A methionine on a helix, next to a lysine, is the most distinctive residue of this site on the Knr4/Smi1-like domain-containing protein from Filimonas zeae. An 86-residue minibinder meets the site with its first and fourth helices. Every structure and outcome here is computed, and none comes from a binding experiment.

Target sequence: MSNYKYMKFLLEYKEYAGIDDTISDAELVKLEAKWGVQFPVAYREVFMILGKHYAFEIGGENSYSYPDFGGMRNEAKEIVAVAGVDIQVGRNDFVFCCTEDIEAFWFLKLNKGDNPPVYFFQNGNEDYTMVASSFSAFVKMQSWYQYFLKTKDRG

Starting binder: SYLKVVIQVMQPLADKTKNERLKELVKEFFKKGKVDEEVLEKMIKELEKVKEKYKDDEEIAELAQDYIDTLKIAIENIDKFNKQYN

Structure prediction before any mutation:
């Protein structure tokens, strides 16, 4: 708990929001085994702090469902195939958020370190692009976190 | 679009640091109706001032740097971000 490297800023939010939930290290290990992946440290920390109460809502348009992480890889492959672009969604591409209209997805590259960049692909583009230099930066940009920052100083 | 959300939620930082120029640039961004490199460059300059002014406040300085990094990514990929604007 006290040794969070990347997501310590969420601890204050956790208290503010009254979040009492967490996902244990043992449960995360089971998920990793189920999906054949090793989560980046920054990604694990979000679940360990916020449990099932986090969401990657960018303007309220996107959804993300615990615990169906591996399912979104198939949606991402379908998006790429429909778009007709030469992009491979490979073993290192961990898709953690997909739009409800199945037109766009966000992903991490599992070989890019403990706090990896966030990449994004949308139908209509010829290639994916980096949208955040680190996963922790991406989480800070979520509307619910930014709203918390605005309101915490009034109290 | 992701960038529109990022720009919109930059407002709390501008309010907290009382940076009126940054508030004006947020409004200017949305007036343009597209990703305008000059507006983003001006935002980066204001965020550098915020980072320096609040260098002893780790939370604010890191957030300012995270915004700077995001805006630089948008400038480097401006055509893709304009396709994502709506």

What happens when the binder takes p.Ile73Met + p.Lys80Gly? On helix 4, Ile73 lies against target residues Met130 through Ser133, while Lys80 touches target Thr129 and hydrogen-bonds to the backbone of target Tyr128. The pair brings a large predicted loss, and the binder can no longer be placed reliably. Glycine removes the lysine's side chain and may loosen the helix, but this step cannot separate the two swaps.

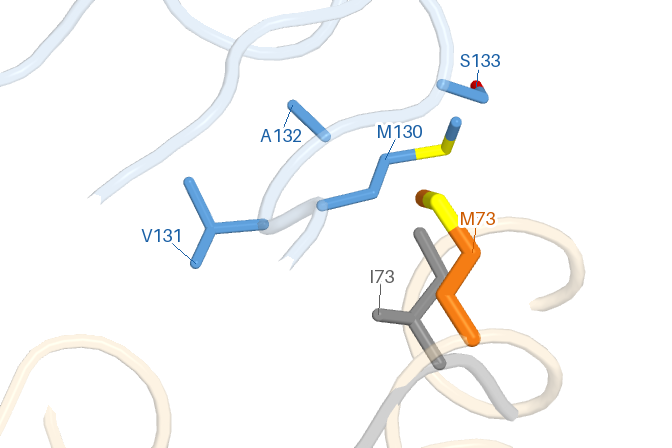
The p.Ile73Met swap beside target Met130 through Ser133, with the old side chain gray, the new one orange and target residues blue. Dashes in these pictures mark polar contacts in a single prediction; the text goes by what most predictions agree on, which may be fewer bonds.

How does p.Tyr2Met fare? Binder Tyr2, on helix 1, rests against the target's hydrophobic Ile58, Val131 and Phe138. The swap is predicted to weaken binding greatly, leaving no dependable pose. Methionine is hydrophobic too, so the patch probably calls for the breadth and rigidity of a ring.

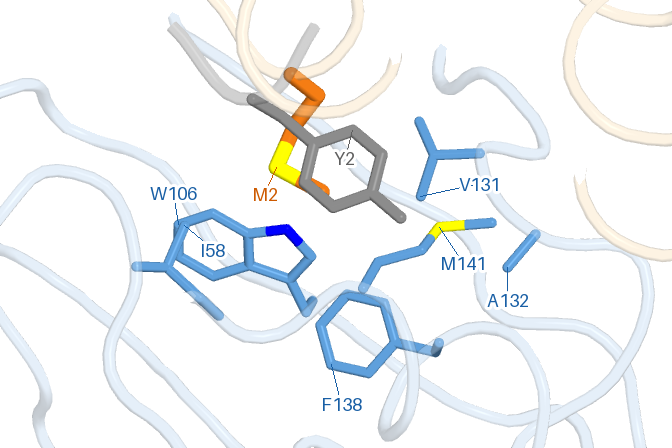
The p.Tyr2Met swap among target Ile58, Trp106, Val131 and Phe138.

What does p.Tyr67Arg do? On binder helix 4, Tyr67 covers target Met141 and hydrogen-bonds to target Gln146. Arginine is strongly disfavored by the calculation. Its contacts are uncertain, but a charged, flexible side chain seems a poor partner for the nonpolar methionine.

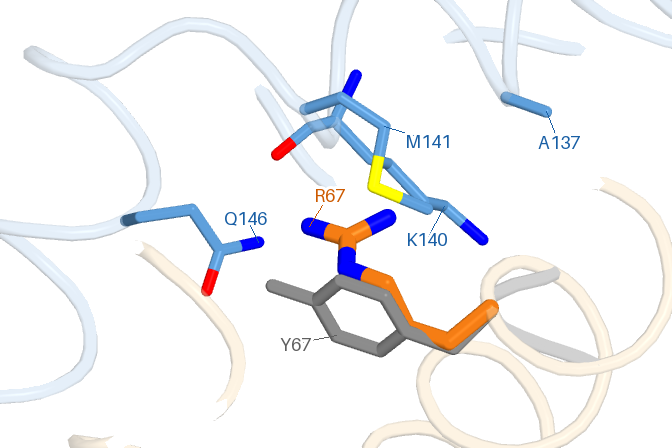
The p.Tyr67Arg variant laid onto the earlier pose, near target Lys140, Met141 and Gln146.

And p.Tyr67His? This replaces the same tyrosine, the partner of target Met141 and Gln146. It is predicted to be tolerated, with about the same result as the starting design, which is retained. Histidine still touches Met141 but lacks the bond to Gln146, suggesting that a ring against the methionine matters more than that hydrogen bond.

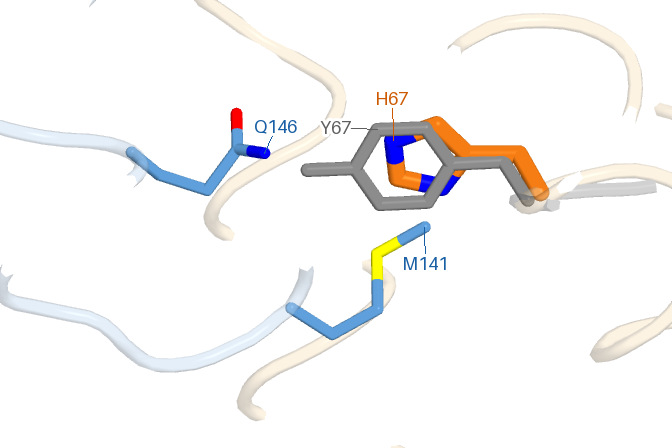
The p.Tyr67His swap beside target Met141 and Gln146.

What follows from p.Asp69Leu? Binder Asp69, on helix 4, only grazes target Ser133. The result is a predicted loss, with no trustworthy placement of the binder. So faint a contact does not explain the outcome.

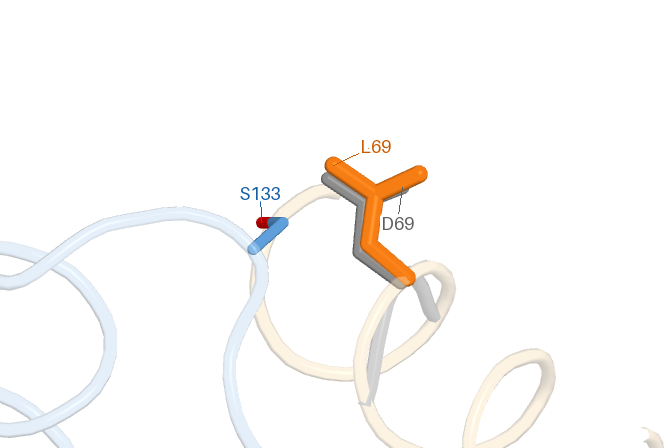
The p.Asp69Leu swap next to target Ser133.

How does the complex respond to p.Val9Asn + p.Lys18Gly? Binder Val9, on helix 1, leans on target Ser143 and Gln146, while Lys18 sits in a binder loop without a lasting target contact. The pair is predicted to strengthen binding, and this becomes the best design so far. Asn9 hydrogen-bonds to Ser143 and to the backbone of target Met141. Elsewhere, binder Lys80 gains a salt bridge to target Asp127, and binder Asn77 loses its hydrogen bond to target Thr129. An amide plausibly suits this polar spot better than valine, although neither swap is tested alone.

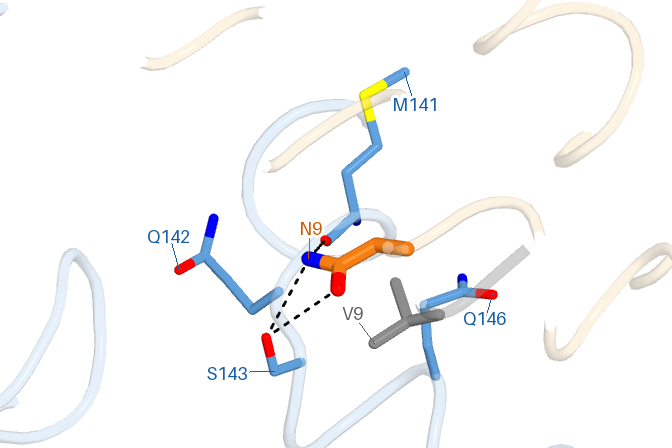
The p.Val9Asn swap near target Met141, Ser143 and Gln146.

What is the effect of p.Asp66Glu? Binder Asp66, on helix 4, sits against target Ala137 and forms a salt bridge with target Lys140. The swap is predicted to destabilize the complex. Glutamate keeps both interactions and also presses against Lys140, so the contacts offer no clear cause. Its extra length may fit less comfortably.

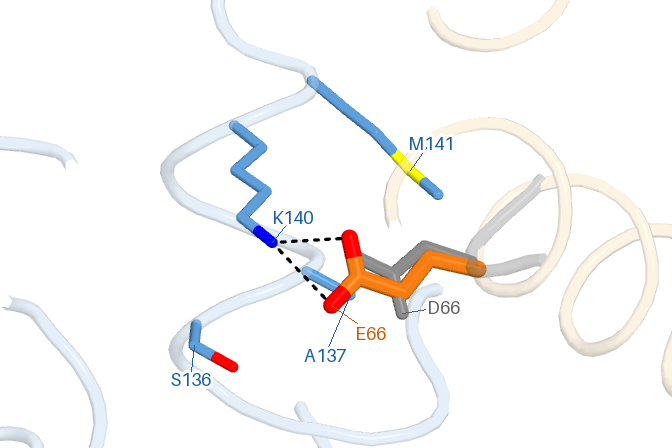
The p.Asp66Glu swap beside target Ala137 and Lys140.

Where does p.Phe81Lys lead? In the best design so far, Phe81 on helix 4 merely brushes target Thr129 and Met130. Lysine is predicted to be tolerated, with no clear advantage, and is not kept. It skims target Asn125. Binder Asn77 gains contact with Thr129 and a hydrogen bond to the Met130 backbone, while binder Lys80 lets go of target Asp127 and Thr129. These shifts may roughly cancel.

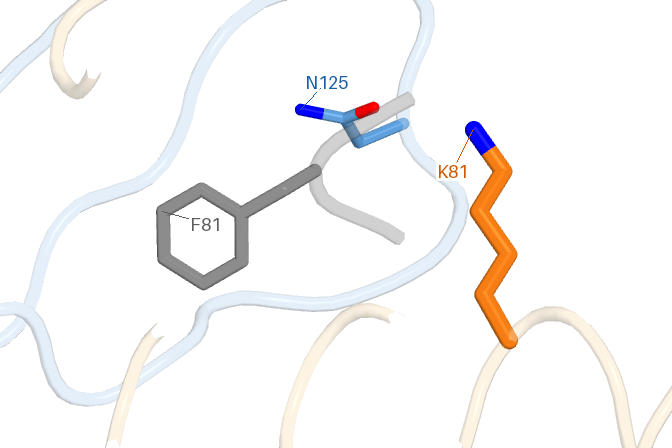
The p.Phe81Lys swap near target Asn125, with the old binder laid onto the new pose.

What about p.Asp66Arg? This step reverses the charge of the aspartate that meets target Ala137 and Lys140. It is predicted to be highly damaging, and no convincing pose emerges. The likely reason is that a salt bridge gives way to a bulky positive group facing a positive lysine.

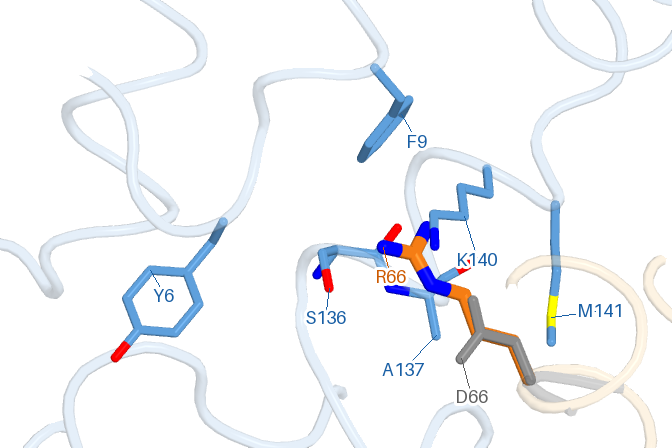
The p.Asp66Arg variant laid onto the earlier pose, near target Phe9, Ala137 and Lys140.

How does p.Tyr67Arg behave with Asn9 and Gly18 in the binder? Here Tyr67 has target Met141 as its steady partner. The predicted loss is again large, and the binder's position is unresolved. The earlier swaps apparently do not make up for trading this ring for a charge.

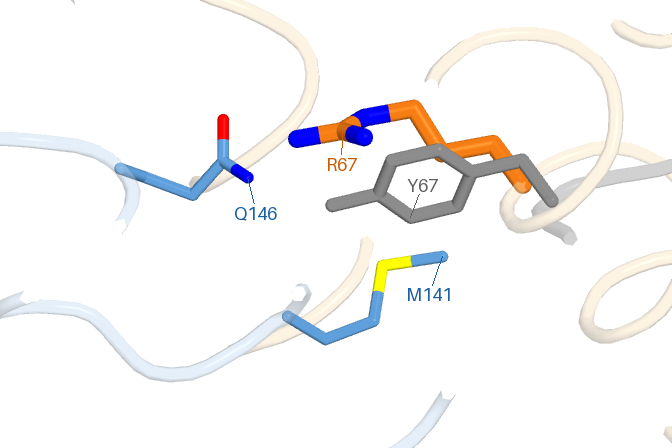
The p.Tyr67Arg swap beside target Met141 and Gln146.

What comes of p.Tyr2Arg? Binder Tyr2 now nestles among target Trp106, Phe120, Val131 and Phe138, and hydrogen-bonds to target Gln142. Arginine is predicted to destabilize the complex severely, and no reliable contacts can be assigned. Burying a charge in this largely aromatic pocket is probably costly, and, as with methionine, the ring is gone.

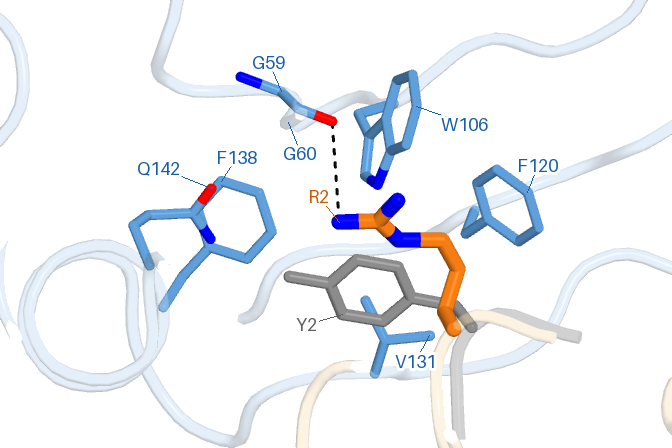
The p.Tyr2Arg swap among target Trp106, Phe120, Val131, Phe138 and Gln142.

What does p.Asp66Trp + p.Tyr67Met bring? Binder Asp66 engages target Ala137 and Lys140, and its neighbor Tyr67 lies on target Met141. The combination is heavily disfavored by the calculation, which finds no credible arrangement. Removing the salt bridge, adding bulk and giving up the tyrosine ring could each contribute, so neither swap can be singled out.

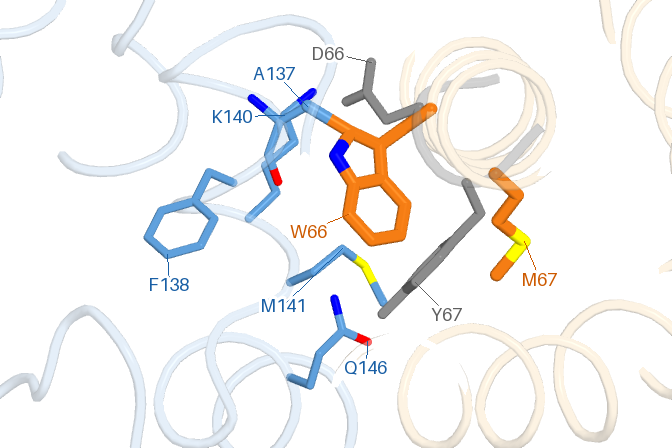
The p.Asp66Trp + p.Tyr67Met swaps near target Ala137, Lys140 and Met141.

How does p.Ile73Asn turn out? Binder Ile73 currently touches target Met130 and Ser133. The swap is predicted to be advantageous and is carried forward. Asn73 stays against Met130 and hydrogen-bonds to its backbone, while binder Asp15 and Lys16 gain contact with target Lys150. Met130 lies in a strand, and the amide probably helps by satisfying a backbone group to which isoleucine's side chain cannot bond.

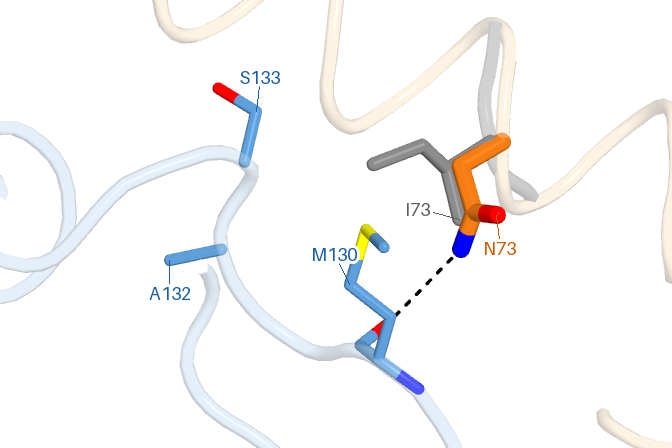
The p.Ile73Asn swap beside target Met130, Ala132 and Ser133.

What does p.Asp66Glu do once the binder has Asn73? Asp66 still touches target Ala137 and pairs with target Lys140. This time the predicted loss is large. Glutamate again keeps those interactions and lies against Lys140, leaving the loss unexplained by contacts. Together, the two glutamate steps suggest that length matters here as well as charge.

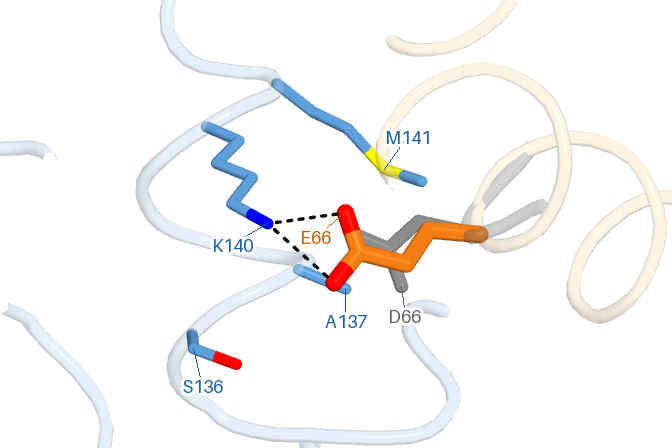
The p.Asp66Glu swap with target Ser136, Ala137, Lys140 and Met141.

What happens with p.Pro12Leu? Binder Pro12, within helix 1, contacts target Gln146 and Lys150. The swap gives a predicted gain and joins the best design so far. Leu12 rests on target Ser143 and Gln146. The backbone of binder Asn9 gains a hydrogen bond to Gln146, and binder Leu63 now reaches target Met141 and Gln146. Leucine restores the backbone NH that proline lacks and adds nonpolar surface, which may help both helices settle against the target.

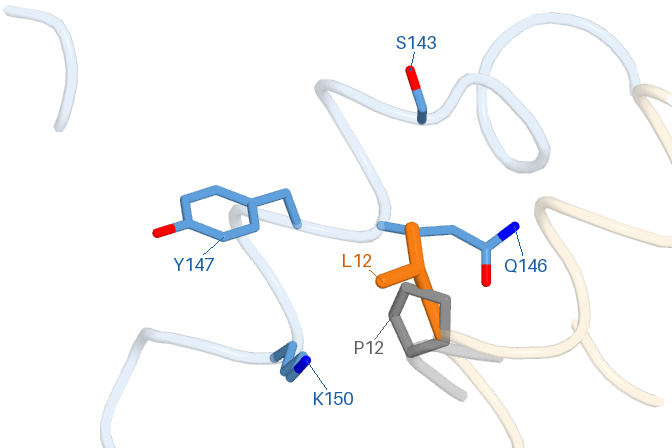
The p.Pro12Leu swap near target Ser143, Gln146, Tyr147 and Lys150.

And p.Tyr67Glu? At this point binder Tyr67 touches target Met141 and hydrogen-bonds to target Gln146. Glutamate is predicted to weaken binding sharply. It keeps the Met141 contact but not the hydrogen bond. Binder Tyr2 also loses target Phe120 and Gln142, and binder Asn9 no longer rests on target Ser143, although binder Leu12 and Gln84 pick up target Lys150 and Phe120, respectively. Since histidine also lacks the Gln146 bond, the added charge or missing ring is the likelier cause.

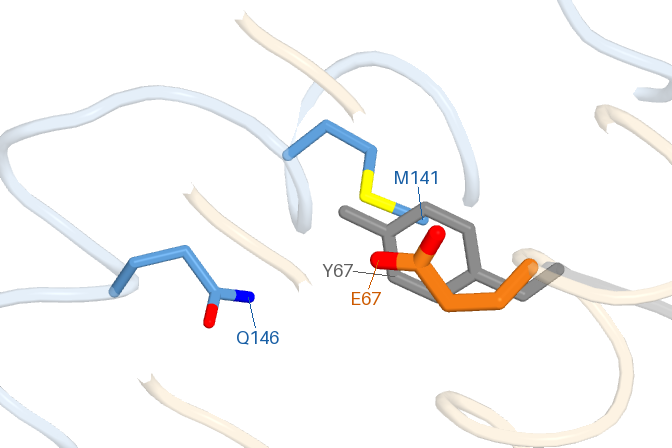
The p.Tyr67Glu swap beside target Met141 and Gln146.

Which design is best overall? It carries p.Val9Asn + p.Pro12Leu + p.Lys18Gly + p.Ile73Asn, a large predicted gain over the start, and its interface is modelled with confidence.

Final binder: SYLKVVIQNMQLLADKTGNERLKELVKEFFKKGKVDEEVLEKMIKELEKVKEKYKDDEEIAELAQDYIDTLKNAIENIDKFNKQYN

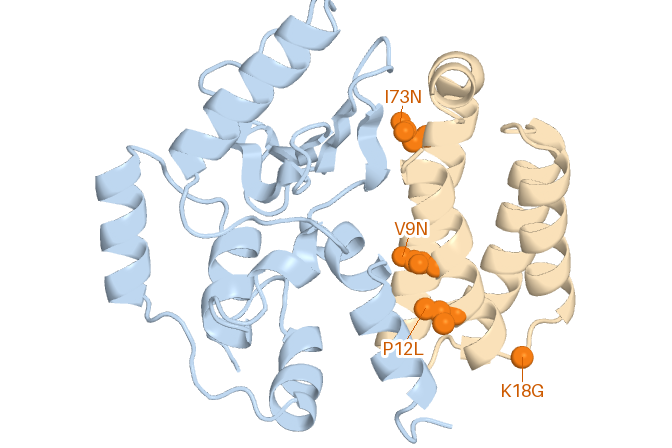
The final complex, with the target pale blue, the binder pale orange and side chains that differ from the start as orange spheres.

What, then, does this target want from a binder? The predictions favor two aromatic anchors: tyrosine at binder position 2, in the pocket of target Trp106, Phe120, Val131 and Phe138, and tyrosine or histidine at position 67, over target Met141. They favor the short, negative aspartate at position 66, facing target Lys140. Around these, they favor leucine over proline at position 12 and asparagines that reach the target backbone at positions 73 and 9, the latter introduced only together with binder Gly18. Position 81, at the rim, accepts lysine as well as phenylalanine.

The predictions argue against methionine or arginine at position 2, arginine or glutamate at 67, a longer or positive side chain at 66, and leucine at 69. The pairing of methionine at 73 with glycine at 80 is also disfavored.